Mutating an antibody Fv against a DUF2442 domain-containing protein

The target is a DUF2442 domain-containing protein from Gammaproteobacteria: MTLPKVSTVIAKPGYILVLKFTDGKTGEVCIAESLHGPLFEPLRKPENFLLAAVDDFGAVYWPLPECNHTPDYAPDALYRMLG

The starting Fv, with heavy (HC) and light (LC) chains each numbered sequentially, is: VH: QVQLVQSGAEVKKPGSSVKVSCKASGGSVSTTPVSWVRQAPGQGLEWMGWIFPDLDLTNYAQKFQGRVIITADESSNTAYMELNSLKSEDTAVYYCAKTDDDLWDSLGRDGALIFDIWGQGTMVTVSS VL: DIVLTQTPLSLPVSLGDQASISCRSSQSLLRGKDDSYLHWYLQKPGQSPKLLIYKASNRFSGVPDRFSGSGSGTDFTLKISRVEAEDLGVYFCSQSLTIQSMTFGAGTKLELK

Predicted complex (target, then binder):
Amino acid sequence: MTLPKVSTVIAKPGYILVLKFTDGKTGEVCIAESLHGPLFEPLRKPENFLLAAVDDFGAVYWPLPECNHTPDYAPDALYRMLG
Amino acid sequence: QVQLVQSGAEVKKPGSSVKVSCKASGGSVSTTPVSWVRQAPGQGLEWMGWIFPDLDLTNYAQKFQGRVIITADESSNTAYMELNSLKSEDTAVYYCAKTDDDLWDSLGRDGALIFDIWGQGTMVTVSS
Amino acid sequence: DIVLTQTPLSLPVSLGDQASISCRSSQSLLRGKDDSYLHWYLQKPGQSPKLLIYKASNRFSGVPDRFSGSGSGTDFTLKISRVEAEDLGVYFCSQSLTIQSMTFGAGTKLELK
């Protein structure tokens, strides 16, 4: 079983990620309930949330300026959220 | 390698609508966003919105929300931009533009719009 | 919206001159520490725009090395080391910090004196 990898992410208002995985699966997930604690709370600001990108490992991350730690989200967790 | 070929020039009356087509060849209309950008005579460039057919997703610039409809027909590999309730200030050259798949894969994991492929432009003239 | 201010709006040159065009953003265009999402296009008369520089300093394939981009955050420069006749036209900067909104500068017309 190959671990899921995100190939494309588009962030939408309302804390929604539109995802395409390398296996062709697509869908939307809302991660609003994940946006708490020091790492993820900055993503409550829409200008930060909309910066979502995919790293070299197929995970979603947010390249925030001036942050010491970059929030990321595991692709297998996102894959499971699509059902 | 990917080419975008647009439909021909149009002359329209105020209050009417125009629908411009953008056919892709040498690649897919679906795998990266297709954007529409317009340029009034002697003026700069103005982004109108995009469609990302693989994600079934559209996005419109606020200025055009409610007047623009961007669609795609994957079977004909063609995107469309429809602008309604035309006014004389809508007189412009309308371009479709996109990011090539190779560039998108090297850059587009972060979702940036960088246009290395442009259609030839379609002049739309709105006059009474 | 993120506003891009280009200066000058018109740049008269002689062939062989060095040319420099500025683009200033109303907001930082950084993602992370190093990447600024500011791009440069050239539109020659009667043609579609063509990509020259992406992400501030990366020359697009086939663009001559006399073109260079620099800057970070809010202040950006496009330089042409020796202007040739084929370089004449209008230069636009653009930003694509997020896919939700894209804007262009007003353009700089590079023209012969």

All structures and mutation effects here are inferred from computational predictions, and none is measured.

1. If we built a variant with G to N at HC position 111, would it outbind the starting design? Probably not; they are predicted to be even. Glycine has no steady contact, while asparagine hydrogen-bonds to the backbone of target V9 and A52 and meets target I10. HC D110 leaves target A53, however, perhaps cancelling the gain. The start remains the running best.

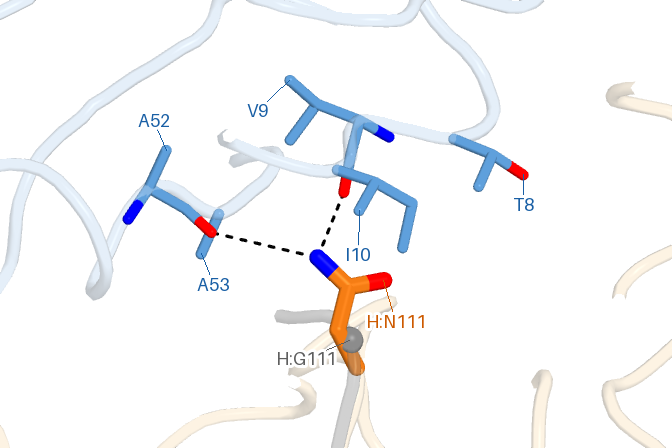
G to N at HC position 111, with the old side chain gray, the new one orange, and target residues including V9, I10 and A52 blue. Dashes in these pictures mark polar contacts in a single prediction; some don't hold up in repeat predictions, and the text doesn't count them.

2. Should F to P at HC position 52 and L to Q at LC position 97 go into affinity maturation? No; they are predicted to undermine binding. The phenylalanine ring rests on target T8 and I10, whereas proline only grazes T8, and the pose shifts. LC position 97 meets target L51 either way, so the missing ring is the likelier cause.

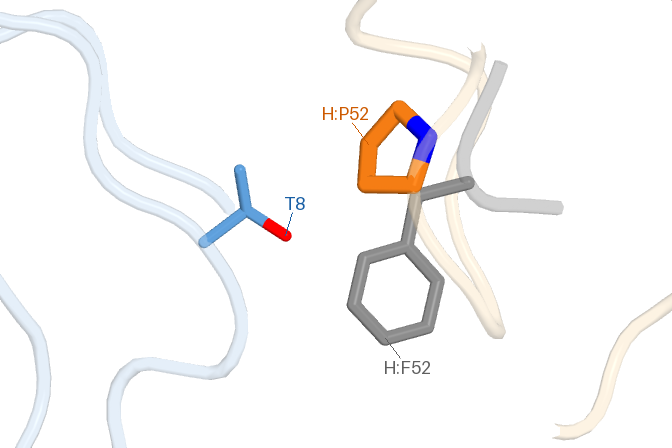
F to P at HC position 52 beside target T8, with the old binder overlaid on the new pose.

3. Is a variant with D to A at HC position 110 and Q to Y at LC position 100 a stronger binder than the running best? Yes, it is predicted to be stronger, and it becomes the running best. Alanine keeps the contact with target A53 while shedding a charge. Tyrosine retains glutamine's contact with target L50 and hydrogen bond to the target A11 backbone, and adds packing against A11. HC W104, G108 and R109 also gain hydrogen bonds to target T8, V54 and V9, respectively. Either mutation could be responsible.

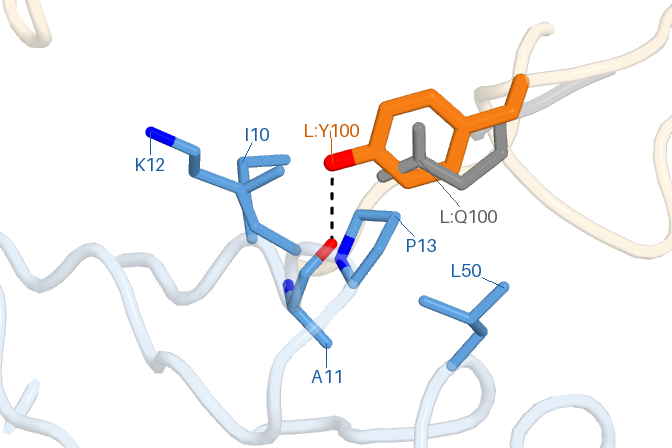
Q to Y at LC position 100 near target I10, A11 and L50.

4. Would F to W at HC position 52 with W to R at HC position 104 beat the running best? Probably not; it is expected to fall far short. HC W52 still covers target T8 and I10, but HC R104 loses the old tryptophan's packing and hydrogen bond at T8. HC R109 also loses its backbone bond to target V9. Suspicion falls on HC position 104, though neither mutation is tested alone.

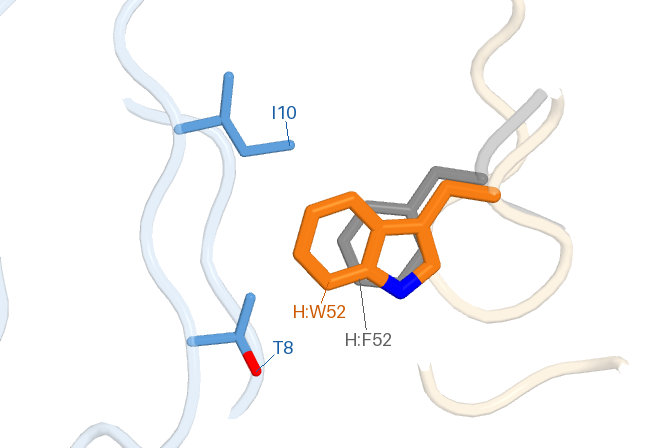
F to W at HC position 52 beside target T8 and I10.

5. Does L to I at HC position 57 belong in affinity maturation? It is optional; predicted binding is about the same, and leucine stays. Both isomers lie against target I10 and V18, suggesting that this hydrophobic patch accepts either shape.

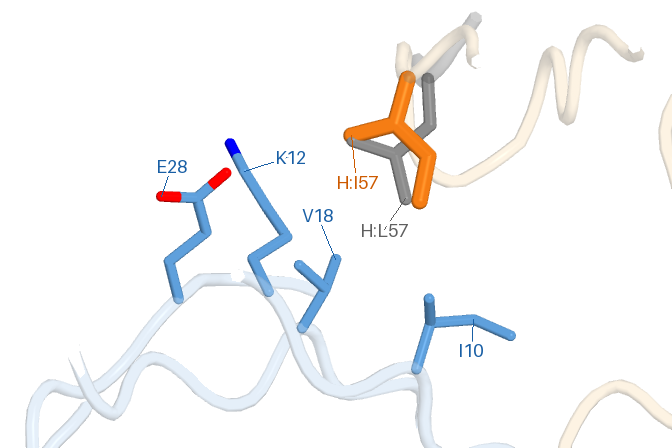
L to I at HC position 57 near target I10, K12 and V18.

6. Do G to A at HC position 108 and T to I at LC position 98 make a stronger binder? Yes, stronger as modelled, and both join the running best. Alanine preserves the backbone hydrogen bond with target V54. Threonine only brushes target L50 and L51, whereas isoleucine settles against L50, and LC R31 regains a contact with target P63. A better hydrophobic match at L50 is plausible, although the alanine may also steady its loop.

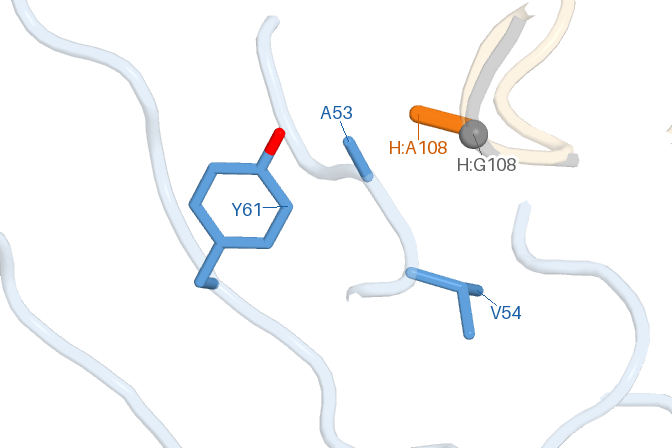
G to A at HC position 108 near target A53, V54 and Y61.

7. Suppose we made R to L at HC position 109 and G to S at LC position 32: would that outbind the running best? Probably not; it is predicted to fall short. Arginine contacts target S7 and V54 and shares a backbone hydrogen bond with target V9; leucine lies against target D55 and Y61 instead. Serine touches target P63 but lacks glycine's backbone bond to it. The new packing apparently cannot repay the lost bonds.

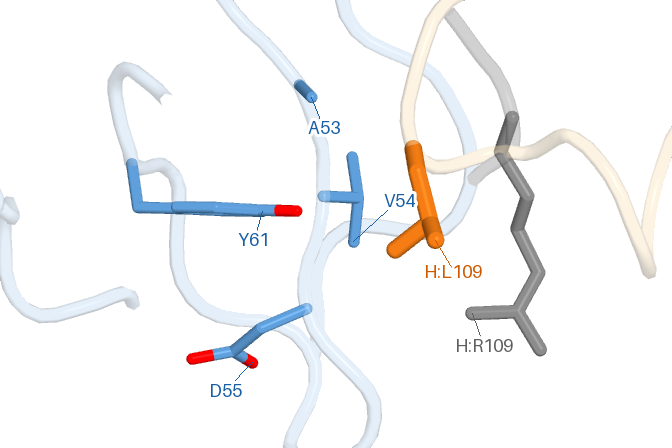
R to L at HC position 109 near target V54, D55 and Y61, with the old binder overlaid on the new pose.

8. Should A to G at HC position 110 be carried forward? No; it is predicted to undermine binding severely. Alanine sits against target A53, while glycine merely skims target V9, I10 and A52. LC I98 and Y100 also lose their packing with target L50 and A11, respectively. One methyl group may both fill space and restrain the loop, with effects that reach the other chain.

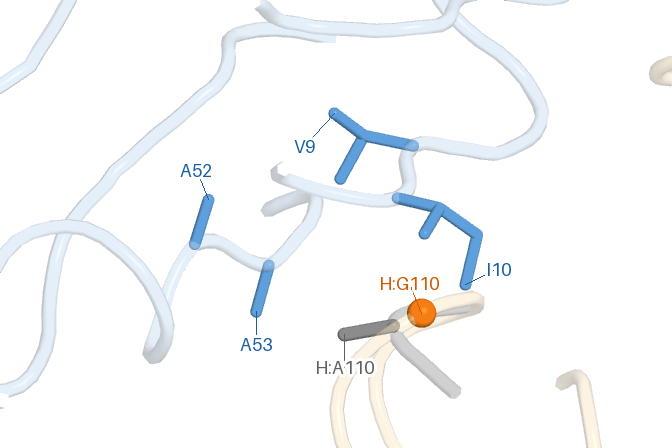
A to G at HC position 110 near target V9, I10, A52 and A53.

9. Is binding stronger with G to F at HC position 111 and G to R at LC position 32? No, it is computed to be far weaker. HC G111 lies at the edge of target I10, and LC G32 bonds backbone to backbone with target P63. Large side chains may not fit here, but the variant cannot be placed reliably on the target, so contacts cannot settle the cause.

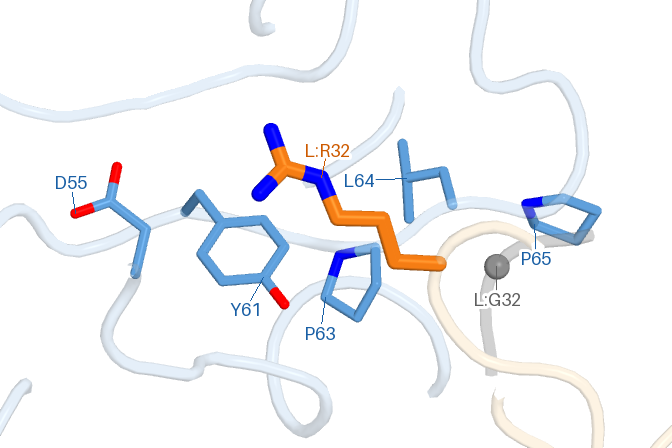
G to R at LC position 32 with target D55, Y61 and P63.

10. Would a variant with R to V at HC position 109 and I to M at LC position 99 overtake the running best? Probably not; its predicted binding falls short. Methionine meets target I10 as isoleucine does. Valine, though, holds no lasting contact, giving up arginine's hold on target S7, V9 and V54, and HC A110 leaves target A53. As in variant 7, losing the arginine looks costly, but a second mutation clouds the inference.

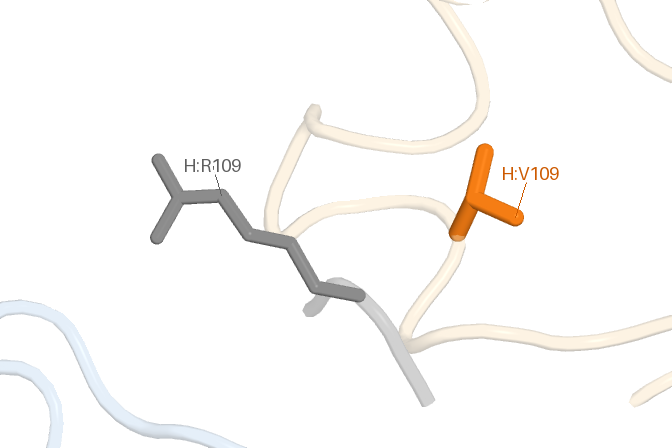
R to V at HC position 109, with the old binder overlaid on the new pose and no target residue near enough to draw.

11. Should affinity maturation take up G to Y at HC position 111 and I to F at LC position 99? No; modelled binding drops sharply. Phenylalanine keeps the contact with target I10. Tyrosine, unlike glycine, reaches target T8 and bonds to the target S7 backbone, but HC W104 loses T8 and HC A108 loses its bond to target V54. Despite a new salt bridge from HC R109 to target D56, the tyrosine may displace more than it adds.

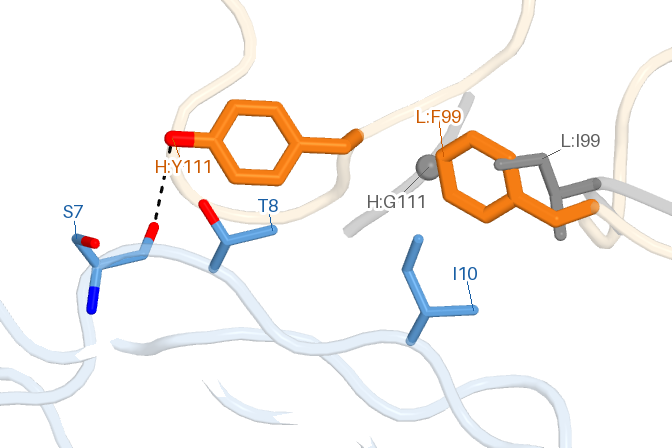
G to Y at HC position 111 and I to F at LC position 99 near target S7, T8 and I10.

12. Does K to Y at LC position 33 give a stronger binder than the running best? No, it is predicted to be equivalent, so lysine stays. Lysine has no stable partner, while tyrosine lies along target E66, C67 and N68 and hydrogen-bonds to N68. The contacts do not explain why this brings no gain.

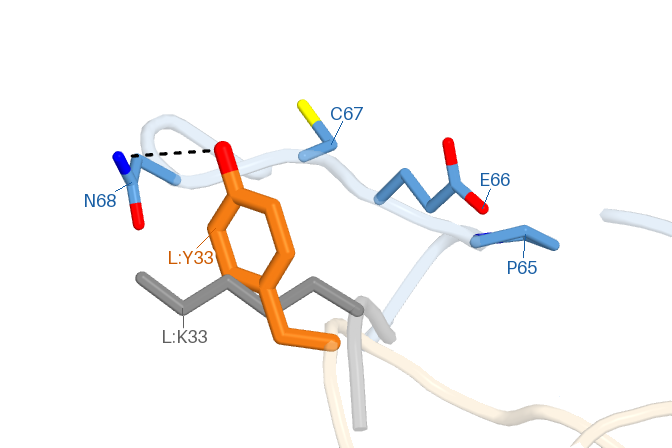
K to Y at LC position 33 near target E66, C67 and N68.

13. If R to V at LC position 31 were built, would it outbind the running best? Most likely yes, by the prediction, and it becomes the running best. Arginine touches target L51 and P63; valine keeps only P63, a suitable nonpolar partner. HC R109 moves from target S7 and V54 to L51 and A53, HC A110 leaves A53, and HC L55 gains target T26. The shorter side chain may make room for HC R109 and remove a nearby like charge.

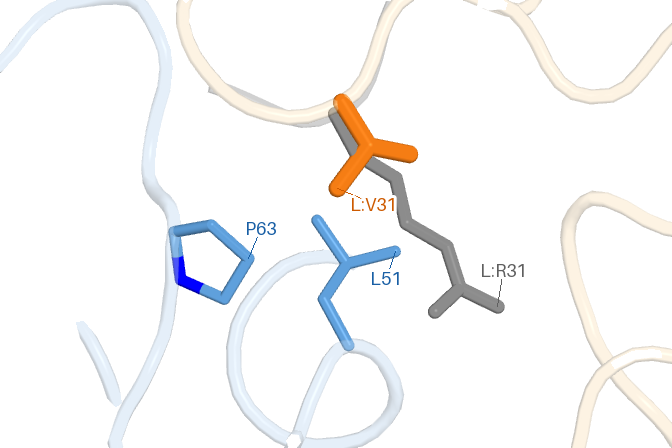
R to V at LC position 31 near target L51 and P63.

14. Are A to G at HC position 108 and G to N at HC position 111 worth adopting? No; they are expected to weaken binding. Glycine keeps the backbone bond with target V54, and HC position 111 trades glancing contact with target V9 and I10 for equally faint contact with L50 and L51. The cost may lie nearby, where HC W104 loses its hydrogen bond to target T8 and HC R109 its packing with target L51.

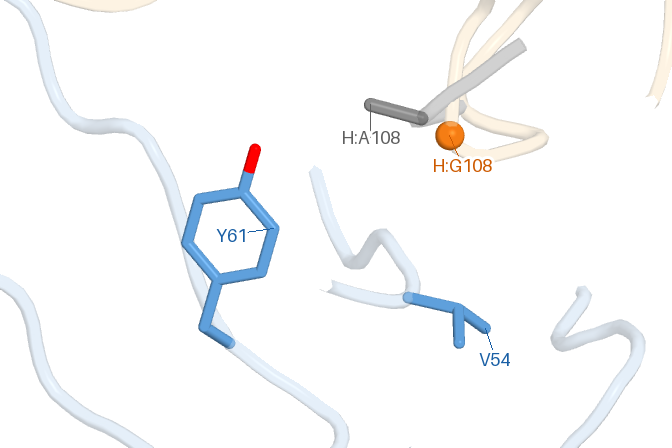
A to G at HC position 108 near target V54 and Y61.

15. Is a variant with D to P at HC position 105 and G to N at HC position 111 stronger than the running best? No, it is modelled as weaker. HC position 105 has no steady contact before or after. Asparagine gains a bond to the target A52 backbone, but HC A108 loses its bond to target V54 and HC R109 its packing with target L51. Either mutation could distort the loop; the asparagine was neutral alone, but in the starting design.

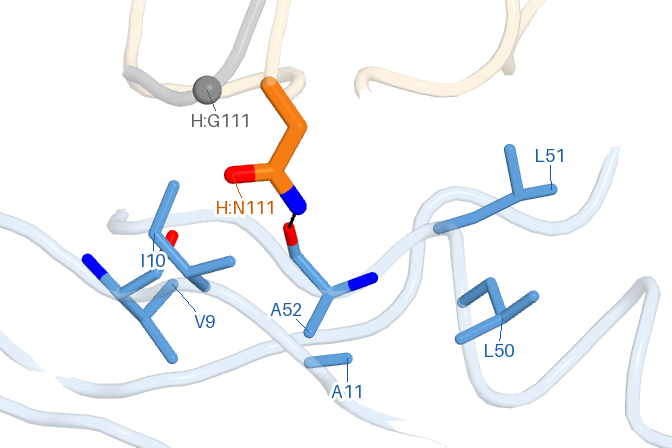
G to N at HC position 111 near target V9, I10, L51 and A52.

16. Would A to G at HC position 110, now alongside LC V31, beat the running best? Probably not; it is predicted to fall short again, though less steeply. Alanine now rests on target T8, and glycine again only skims target V9, I10 and A52. LC I98 comes away from target L50, and HC R109 loses packing with target L51. The methyl group matters with either partner, suggesting that it also supports the loop's shape.

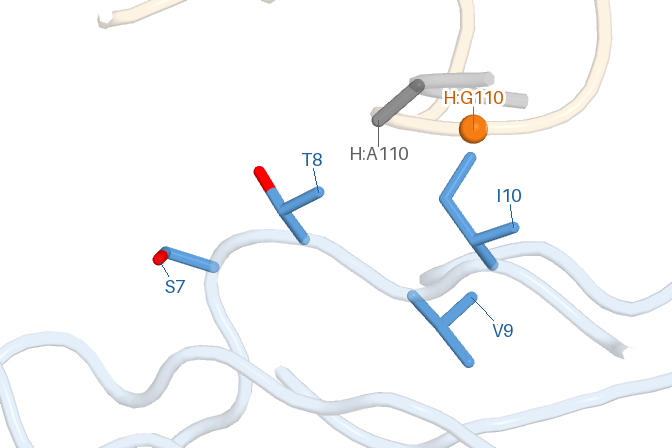
A to G at HC position 110 near target T8, V9 and I10.

The best design overall is variant 13, carrying HC A108 and A110 with LC V31, I98 and Y100. It is predicted to bind far better than the start, with a confidently modelled interface.

Its sequence is: VH: QVQLVQSGAEVKKPGSSVKVSCKASGGSVSTTPVSWVRQAPGQGLEWMGWIFPDLDLTNYAQKFQGRVIITADESSNTAYMELNSLKSEDTAVYYCAKTDDDLWDSLARAGALIFDIWGQGTMVTVSS VL: DIVLTQTPLSLPVSLGDQASISCRSSQSLLVGKDDSYLHWYLQKPGQSPKLLIYKASNRFSGVPDRFSGSGSGTDFTLKISRVEAEDLGVYFCSQSLIIYSMTFGAGTKLELK

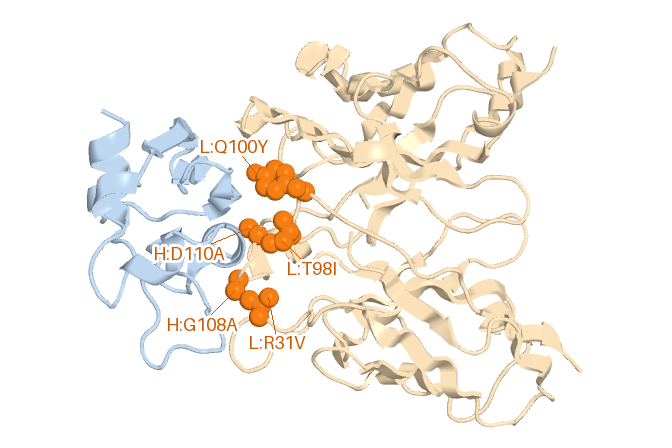
The final complex, with the target pale blue, the binder pale orange, and side chains that differ from the start as orange spheres.

So what does this target want? The predictions favor aromatic and aliphatic side chains over its strand residues T8, I10 and V18, supplied by HC F52, L55, L57 and W104 and LC I99, with HC D54 forming a salt bridge to target K20. They favor alanine over glycine at HC position 110 and valine over arginine at LC position 31, beside target P63. On evidence from paired mutations, they also favor keeping HC R109, hydrophobic LC I98 at target L50 and aromatic LC Y100 at target A11. Small residues at HC position 108 and LC position 32 maintain backbone bonds to target V54 and P63.

The predictions argue against removing the rings at HC positions 52 and 104, enlarging LC G32, or putting an aromatic residue at HC position 111, although each is tested only alongside another mutation. Extra contacts alone are not enough: the favored mutations build on the interface while keeping its main anchors in place.